# Building an antibody onto a bacterial HEAT repeat

The target is a HEAT repeat domain-containing protein from bacteria, a protein family built from stacked pairs of helices. The binder is an antibody Fv, made of a heavy-chain domain (VH) and a light-chain domain (VL). No experiment stands behind any effect on binding reported here: each rests on a computational interface score, and the structures are modelled too.

Target: MKKEVSDRELKKIVADFLEMGHVDNIFEMFKRDKSYYCWTGELLDDERFGVRLGITVLFEELKLHCEDDIHLAVDSLCNALKESPPHVRGDAVNILGIIGSEDALVCVRNALEDDSPQVREVAKDVLEECE

Starting design: VH: QVQLQESGPGLVAPSQSLSITCTVSGFPKTANYDNWVRQPPGKGLEWLGMILTAVRKYYNSALKSRLSISKDNSKSQVFLKMNSLHTDDTARYYCARQNNPSMDYWGQGTTVTVSS VL: DIVLTQSPASLSASVGETVTITCRASGNIDNGLAWYQQKQGKSPQLLVYYSDKLADGVPSRFSGSGSGTQYSLKINSLQPDDFGSYYCQHRQQSMTFGGGTKLEIK

Folding the sequences together gives this model.
């Protein structure tokens, strides 16, 4: 009954923790409740570089320890490729590469056609690592 | 103890390329990112770029066309390559490791002189 | 592309004085500002992160403050070892440094 913290407020708290380097707290949060994976693209759309770096570190840890669930972030990340600035799109492609599932790599291949040369370069580098 | 050590060519001719290696030793933390920063004589610090993963790199937009950053995790090394050198590229080149949120560890730097 | 403008570019002061160096950002950097000290011939060293948090081992006579686009580094009771250059840095889309402030002995 009492979900007093809105999703918007919780996303802000998560972003603040990632900015401060408290990745382990967010890792435990995602491990306990898989519904948070769908927030990944929105969290990645942050002006603070430390938040975006924290999400990358988070997904490296999730890949190692939660490999059955990590694909749940794919749709959110693929959506970020449509709606975000180039630096966020590049980070999304990188994280899709960490996930490495078939559906993640479809989005990475589509990013070879991205308007941004930087995003296209990340997509090429990801595909070379995976193939 | 985390330590960073730059190794570079010293003197390079204009229009050539420079390559610098940063060797990192010690126990790395999970939120570690390696940066390149340079400082021309008597001038300020200029961020060149950083590498997060083997594929995720960020560059100073003014220099991006001439820069390449890479790493070899098995050797704990980070590499900087800069093409098409000008005399303006004369500087002390640092590698710095960011242990989120800021650059905590710096190498001593290596001086690269671009001269005929 | 957020530009950092430091002032003053240089400053002369005596041991024991209190000085303030400013850093203005062309856009909101949401407390993602750091301050570095560089002594002559040495590598930079982190002083302040997150606008107002002192790095380990930094004396409490250093303090950072500010928010949004306006940030300051204050040095109380200057010591001989405090002379050198100071740089601000933001962490938004890139890791851009300010132009620097040289603090010289008067």
């Amino acid at each position: 009954m009492k979900k007093e913290v809105s999703d918007r407020e919780l996303k802000k708290i998560v972003a603040d923790f990632l900015e401060m380097g408290h990745v382990d707290n967010i890792f435990e949060m995602f491990k306990r409740d898989k519904s948070y994976y769908c927030w990944t693209g929105e969290l990645l759309d942050d002006e603070r570089f430390g938040v975006r770096l924290g999400i990358t570190v988070l997904f490296e840890e999730l890949k190692l320890h939660c490999e059955d669930d990590i694909h749940l972030a794919v749709d959110s990340l693929c959506n970020a490729l449509k709606e975000s600035p180039p630096h966020v799109r590049g980070d999304a492609v990188n994280i899709l590469g960490i996930i490495g599932s078939e559906d993640a790599l479809v989005c990475v291949r589509n990013a070879l056609e991205d308007d941004s040369p930087q995003v296209r370069e990340v997509a090429k580098d990801v595909l070379e690592e995976c193939e | 103890q985390v330590q960073l050590q730059e190794s570079g060519p010293g003197l390079v001719a204009p229009s050539q390329s420079l390559s610098i290696t940063c060797t990192v030793s010690g126990f790395p933390k999970t939120a570690n990112y390696d940066n390149w920063v340079r400082q021309p004589p008597g001038k300020g610090l200029e961020w060149l770029g950083m590498i997060l993963t083997a594929v995720r790199k960020y560059y100073n937009s003014a220099l991006k066309s001439r820069l390449s950053i890479s790493k070899d995790n098995s050797k704990s090394q980070v590499f900087l390559k800069m093409n098409s050198l000008h005399t303006d590229d004369t500087a002390r080149y640092y590698c710095a490791r960011q242990n989120n949120p800021s650059m905590d560890y710096w190498g001593q730097g290596t001086t690269v002189t671009v001269s005929s | 592309d957020i530009v950092l403008t430091q002032s003053p570019a240089s400053l002369s002061a005596s041991v024991g004085e209190t000085v303030t160096i400013t850093c203005r950002a062309s856009g909101n950097i949401d407390n993602g500002l750091a301050w570095y000290q560089q002594k002559q011939g040495k590598s930079p060293q982190l002083l302040v992160y997150y606008s107002d948090k002192l790095a380990d081992g930094v004396p409490s006579r250093f303090s950072g403050s500010g928010s949004g686009t306006q940030y300051s580094l204050k040095i109380n009771s200057l010591q001989p070892d405090d002379f050198g250059s100071y740089y601000c840095q933001h962490r938004q889309q890139s890791m851009t440094f300010g132009g620097g402030t040289k603090l010289e002995i008067k």

Residues are numbered sequentially along each chain, so antibody numbers may differ from the usual schemes.

## How the starting design sits

In the starting model, VH covers a helical surface centred on the target's Phe49, Leu53 and Val57. Tyr33, Met50 and Leu52 of VH rest on that greasy patch. Farther along CDR-H2, Thr53, Arg56 and Tyr58 reach the target's polar Asn94 and Asp91, and Val55 lies against Asp125, Val126 and Glu129. VL takes the other edge, with Tyr50 against Glu19 and Met20, and CDR-L3 near Glu47, Arg48 and Phe49. The target's surface here is a nonpolar strip bordered by many acidic residues.

## CDR-H3 and CDR-H1, over the nonpolar strip

The first mutant carried VH P101Y. Pro101, in CDR-H3, only grazed the target's Glu19. Binding verdict, P101Y in the binder: steady, by prediction. The template stayed as it was. Tyr101 did settle against Glu19, Met20 and Gly21, and the side chain of VL Arg91 gained a hydrogen bond to the backbone of Glu19. The contacts don't show why these additions brought no predicted gain.

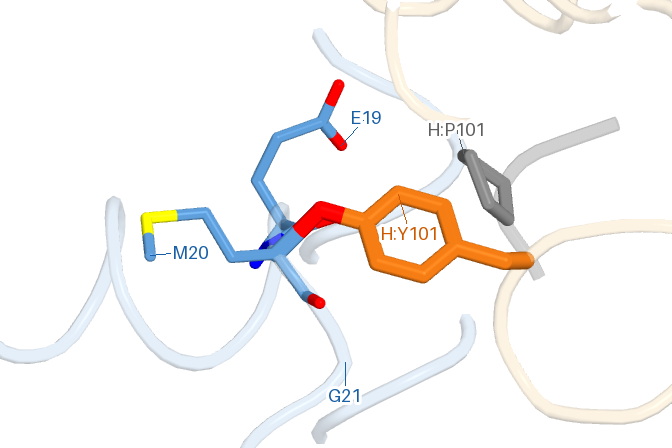
Close-up of VH P101Y, with the old side chain in gray, the new one in orange and the target's Glu19, Met20 and Gly21 in blue. Throughout, dashed lines are the polar contacts of just the one model drawn; the discussion ignores those that don't recur across predictions.

Next came VH A31V + Q98M + P101L. In the template, Ala31 of CDR-H1 brushed Val57, Gln98 of CDR-H3 had no lasting contact, and Pro101 skimmed Glu19. Predicted binding to the target after A31V + Q98M + P101L: improved, tentatively. This mutant became the template. Val31 now lay against Glu60 and Glu61, Met98 lightly met Leu53, and Leu101 reached Glu19, Gly21, Gly50 and Leu53. VL Met95 let go of Phe49. Larger nonpolar side chains probably suit this strip, though the three edits can't be credited separately.

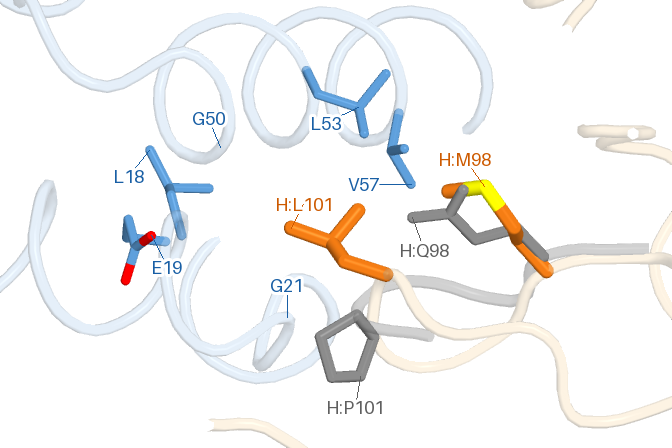
Close-up of VH P101L and Q98M, with the target's Leu18, Glu19, Gly21, Gly50, Leu53 and Val57.

The following mutant combined VH V31F + A54E. Val31 sat on the target's Glu60 and Glu61, while Ala54, in CDR-H2, rested against Glu129. I'd call V31F + A54E a predicted loser for binding the target, so the template was kept. Phe31 still found Val57 and Glu61, but Glu54 brought a negative charge close to the negative Glu129. That repulsion is a plausible cause, although the pair was never split.

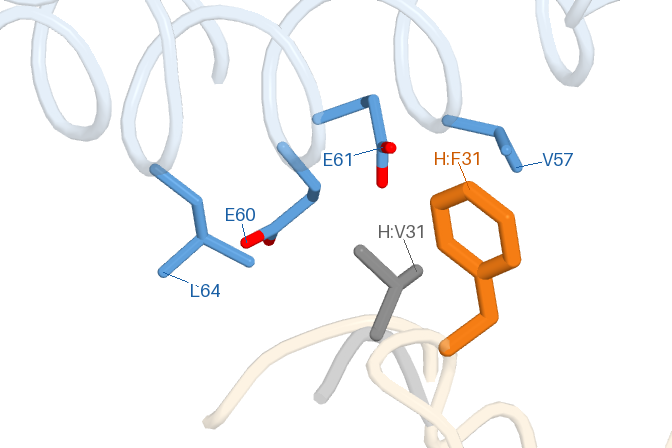
Close-up of VH V31F, with the target's Val57, Glu60, Glu61 and Leu64.

## The light-chain edge around Glu19

VL R91D changed a CDR-L3 residue. Arg91 made a salt bridge with the target's Glu19, and its side chain also hydrogen-bonded to that residue's backbone. Binding verdict, R91D in the binder: much worsened, by prediction. The template did not change. The model could no longer place the two partners with any assurance, so there are no new contacts to read. As a lone edit, it does carry the blame, and an acid facing Glu19 would be expected to repel it.

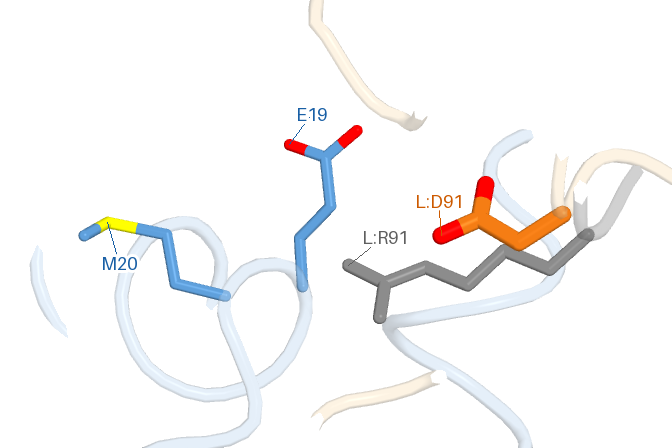
Close-up of VL R91D, with the target's Glu19 and Met20.

Another mutant joined VH L52Y + Y58H with VL Y50N. Leu52 and Tyr58, both in CDR-H2, covered Leu53 and Phe49 respectively. Tyr50, in CDR-L2, hydrogen-bonded to Glu19 and lay over Glu19 and Met20. Predicted binding to the target after L52Y + Y58H + Y50N: greatly reduced, tentatively. The edits were dropped. Again the modelled placement was too uncertain to interpret. Asparagine is smaller than tyrosine and lacks its ring, which may have weakened the VL edge, but any of the three could be responsible.

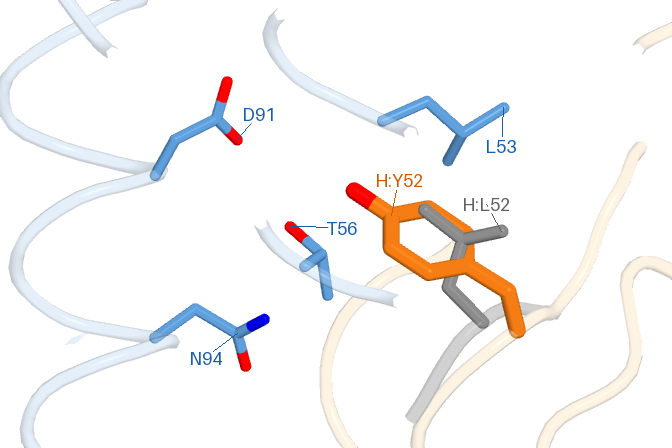
Close-up of VH L52Y, with the target's Leu53, Thr56, Asp91 and Asn94.

## Tyr58 of CDR-H2, beside Phe49

VH Y58R was tested alone. Tyr58 rested on the target's Phe49. I'd call Y58R neutral for binding the target, as predicted, and the template stood. Arg58 kept Phe49, while its neighbours rearranged. Arg56 exchanged its salt bridge with Asp91 for one with Glu60, and gained a side-chain hydrogen bond to the backbone of Asn94 and contact with Ile98. Met50 lost Phe49, and Val55 lost Val126. Gains and losses may roughly have cancelled.

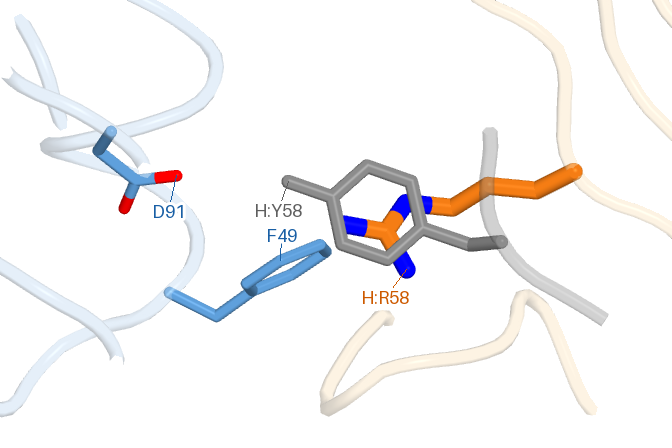
Close-up of VH Y58R, with the target's Phe49 and Asp91.

## CDR-L3 and CDR-L1, facing Arg52 and Arg48

VL Q93E introduced a charge into CDR-L3. Gln93 had only slight contact with the target's Phe49 and Arg52. Binding verdict, Q93E in the binder: improved, by prediction. The edit was carried forward. Glu93 formed a salt bridge with Arg52, and this pairing of opposite charges is the likely reason.

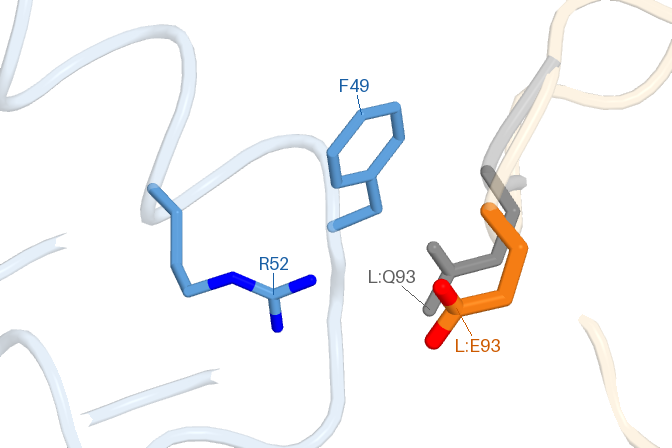
Close-up of VL Q93E, with the target's Phe49 and Arg52.

VL D30F then altered CDR-L1, where Asp30 lay against the target's Arg48. Predicted binding to the target after D30F: improved, tentatively. The template now included Phe30. The new ring covered both Glu47 and Arg48. Elsewhere, VH Val31 regained Val57 and VH Met50 lost Phe49. The larger side chain probably helps by covering more of this edge.

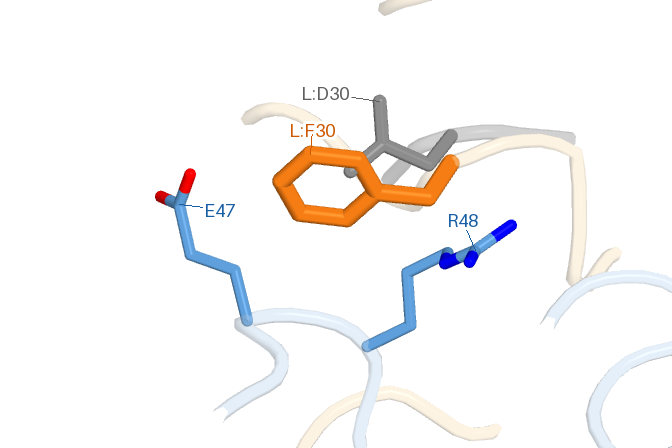
Close-up of VL D30F, with the target's Glu47 and Arg48.

## CDR-H2 again, from Phe49 to Asn94

VH Y58H returned to a familiar position, this time alone. Tyr58 now touched both Phe49 and Leu53 of the target. I'd call Y58H neutral for binding the target, as predicted, so the template was unchanged. His58 held on to Phe49 but not Leu53. Tyr33 of VH lost its side-chain hydrogen bond to the backbone of Leu53, and Leu101 lost contact with Leu53 as well. The contacts don't explain why these losses cost so little.

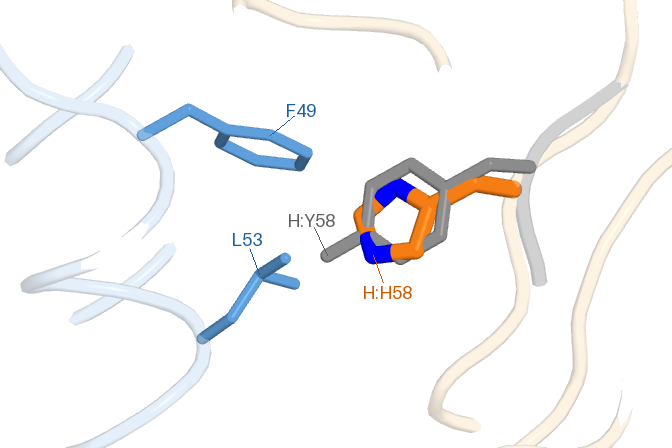
Close-up of VH Y58H, with the target's Phe49 and Leu53.

The next mutant combined VH V55T + R56Y with VL Q92D. Val55 lay on Asp125, Val126 and Glu129. Arg56 made a salt bridge with Asp91 and rested on Asn94. In CDR-L3, the side chain of Gln92 hydrogen-bonded to the backbone of Glu47 and Phe49. Binding verdict, V55T + R56Y + Q92D in the binder: improved, by prediction. All three edits joined the template. Thr55 hydrogen-bonded to Asn94 and kept Asp125 and Val126. Tyr56 spread over Leu53, Thr56, Asp91 and Asn94, with a hydrogen bond to Thr56, whereas Asp92 merely skimmed Phe49. Tyrosine's mix of ring and hydroxyl may suit this partly polar surface, but the gain belongs to the set.

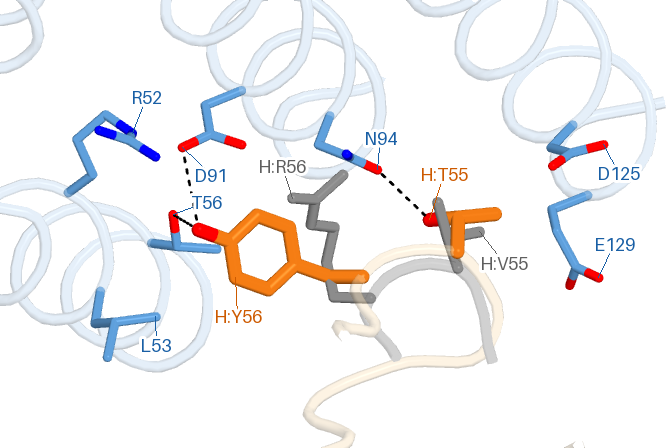
Close-up of VH R56Y and V55T, with the target's Arg52, Leu53, Thr56, Asp91, Asn94, Asp125 and Glu129.

## Tyr50 of CDR-L2 and its partners

VL Y50M + E93I paired two light-chain edits. Tyr50 covered Glu19 and Met20, while Glu93 touched Phe49 and held its salt bridge with Arg52. Predicted binding to the target after Y50M + E93I: greatly reduced, tentatively. The template was retained. No trustworthy placement emerged, so the new contacts are unknown. Isoleucine cannot replace the charge pairing with Arg52, which may be part of the trouble; the share due to Met50 is unclear.

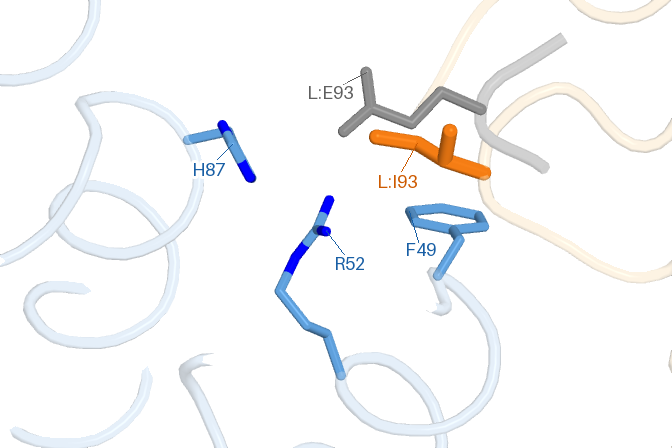
Close-up of VL E93I laid onto the earlier design's pose, with the target's Phe49, Arg52 and His87.

VH V31Q + T55I was then joined with VL Y50E. Val31 sat against the target's Glu60 and Leu64, Thr55 had its hydrogen bond to Asn94 alongside Asp125 and Val126, and Tyr50 covered Glu19 and Met20. I'd call V31Q + T55I + Y50E a loser for binding the target, by a wide predicted margin. None of it was kept. Gln31 retained only Glu60, and Ile55 met Val126 and Glu129 without the hydrogen bond to Asn94. Glu50 sat close to Glu19, where like charges should repel. That is a likely contributor, not an isolated cause.

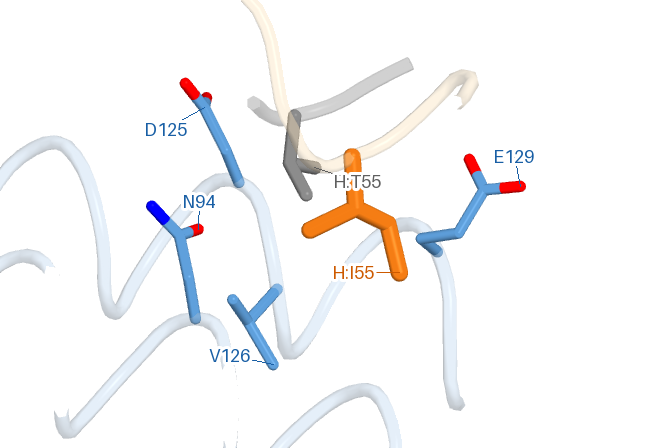
Close-up of VH T55I, with the target's Asn94, Asp125, Val126 and Glu129.

VH M50V was combined with VL F30T + Y50W. Met50 rested on Leu53, Phe30 on Glu47 and Arg48, and Tyr50 on Glu19 and Met20. Binding verdict, M50V + F30T + Y50W in the binder: much worsened, by prediction. The template held. Trp50 kept both of its predecessor's contacts, but Val50 had no steady partner and Thr30 only skimmed Glu19 and Arg48. VH Lys29 also lost a salt bridge with Asp24. The shorter side chains at 50 in VH and 30 in VL probably left gaps, though Trp50 isn't cleared.

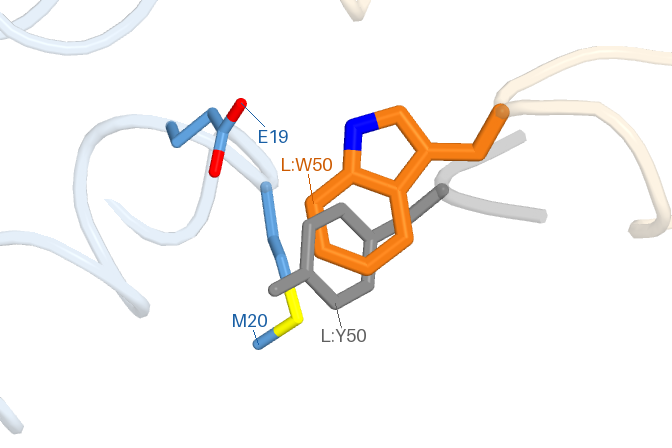
Close-up of VL Y50W, with the target's Glu19 and Met20.

## Tyr33 of CDR-H1 and Arg91 of CDR-L3

VH Y33V was paired with VL R91K. The side chain of Tyr33 hydrogen-bonded to the backbone of Leu53, and its ring lay on Leu53 and Val57. Arg91 had a side-chain hydrogen bond to the backbone of Glu19 and rested on Leu53. Predicted binding to the target after Y33V + R91K: improved, tentatively. Both edits entered the template. Val33 only grazed Leu53 and Val57, while Lys91 kept the hydrogen bond to Glu19 and moved onto Gly50. Lysine preserves the positive charge near Glu19, but the contacts don't explain why the pair should be better than what it replaced.

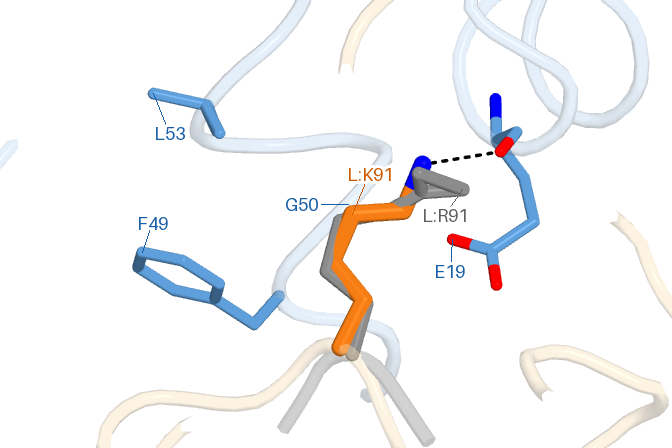
Close-up of VL R91K, with the target's Glu19, Phe49, Gly50 and Leu53.

## The final design

That last mutant is the overall best, with a large predicted improvement over the starting design.

Final design: VH: QVQLQESGPGLVAPSQSLSITCTVSGFPKTVNVDNWVRQPPGKGLEWLGMILTATYKYYNSALKSRLSISKDNSKSQVFLKMNSLHTDDTARYYCARMNNLSMDYWGQGTTVTVSS VL: DIVLTQSPASLSASVGETVTITCRASGNIFNGLAWYQQKQGKSPQLLVYYSDKLADGVPSRFSGSGSGTQYSLKINSLQPDDFGSYYCQHKDESMTFGGGTKLEIK

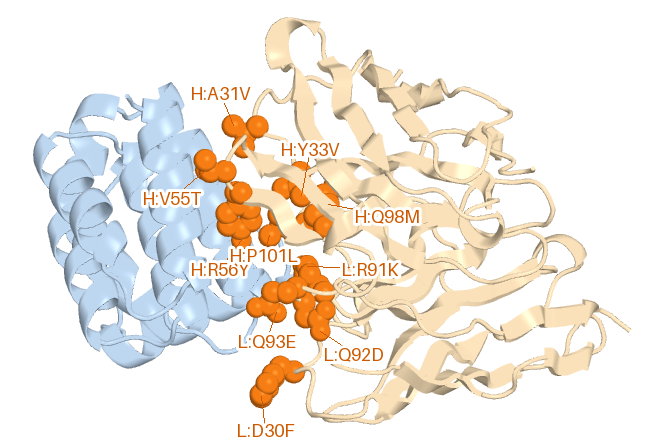
The whole final complex, with the target in pale blue, the binder in pale orange and the side chains that differ from the start as orange spheres.

## What this target wants from a binder

The predictions favor a nonpolar VH core over Phe49, Leu53 and Val57. Met50 and Leu52 supply it, joined by Leu101 and a modest nonpolar residue, valine, at 31. Shortening Met50 or enlarging Leu52 appeared only in losing combinations, so those warnings are provisional. Position 58 looks forgiving, since arginine and histidine each did about as well as tyrosine when tested alone.

Toward Asn94, the predictions favor threonine at VH 55 and tyrosine at 56, as a set. On the VL side, they favor phenylalanine at 30 and glutamate at 93, where it can pair with Arg52. Position 91 calls for a positive side chain near Glu19. Tyr50 is best left alone for now: every replacement fell in a losing group, though none was tried by itself.

Above all, the predictions advise against placing acids beside the target's own. Aspartate at VL 91 failed alone, and glutamate at VL 50 and VH 54 came in losing combinations. A negative charge looks useful where a target arginine can answer it.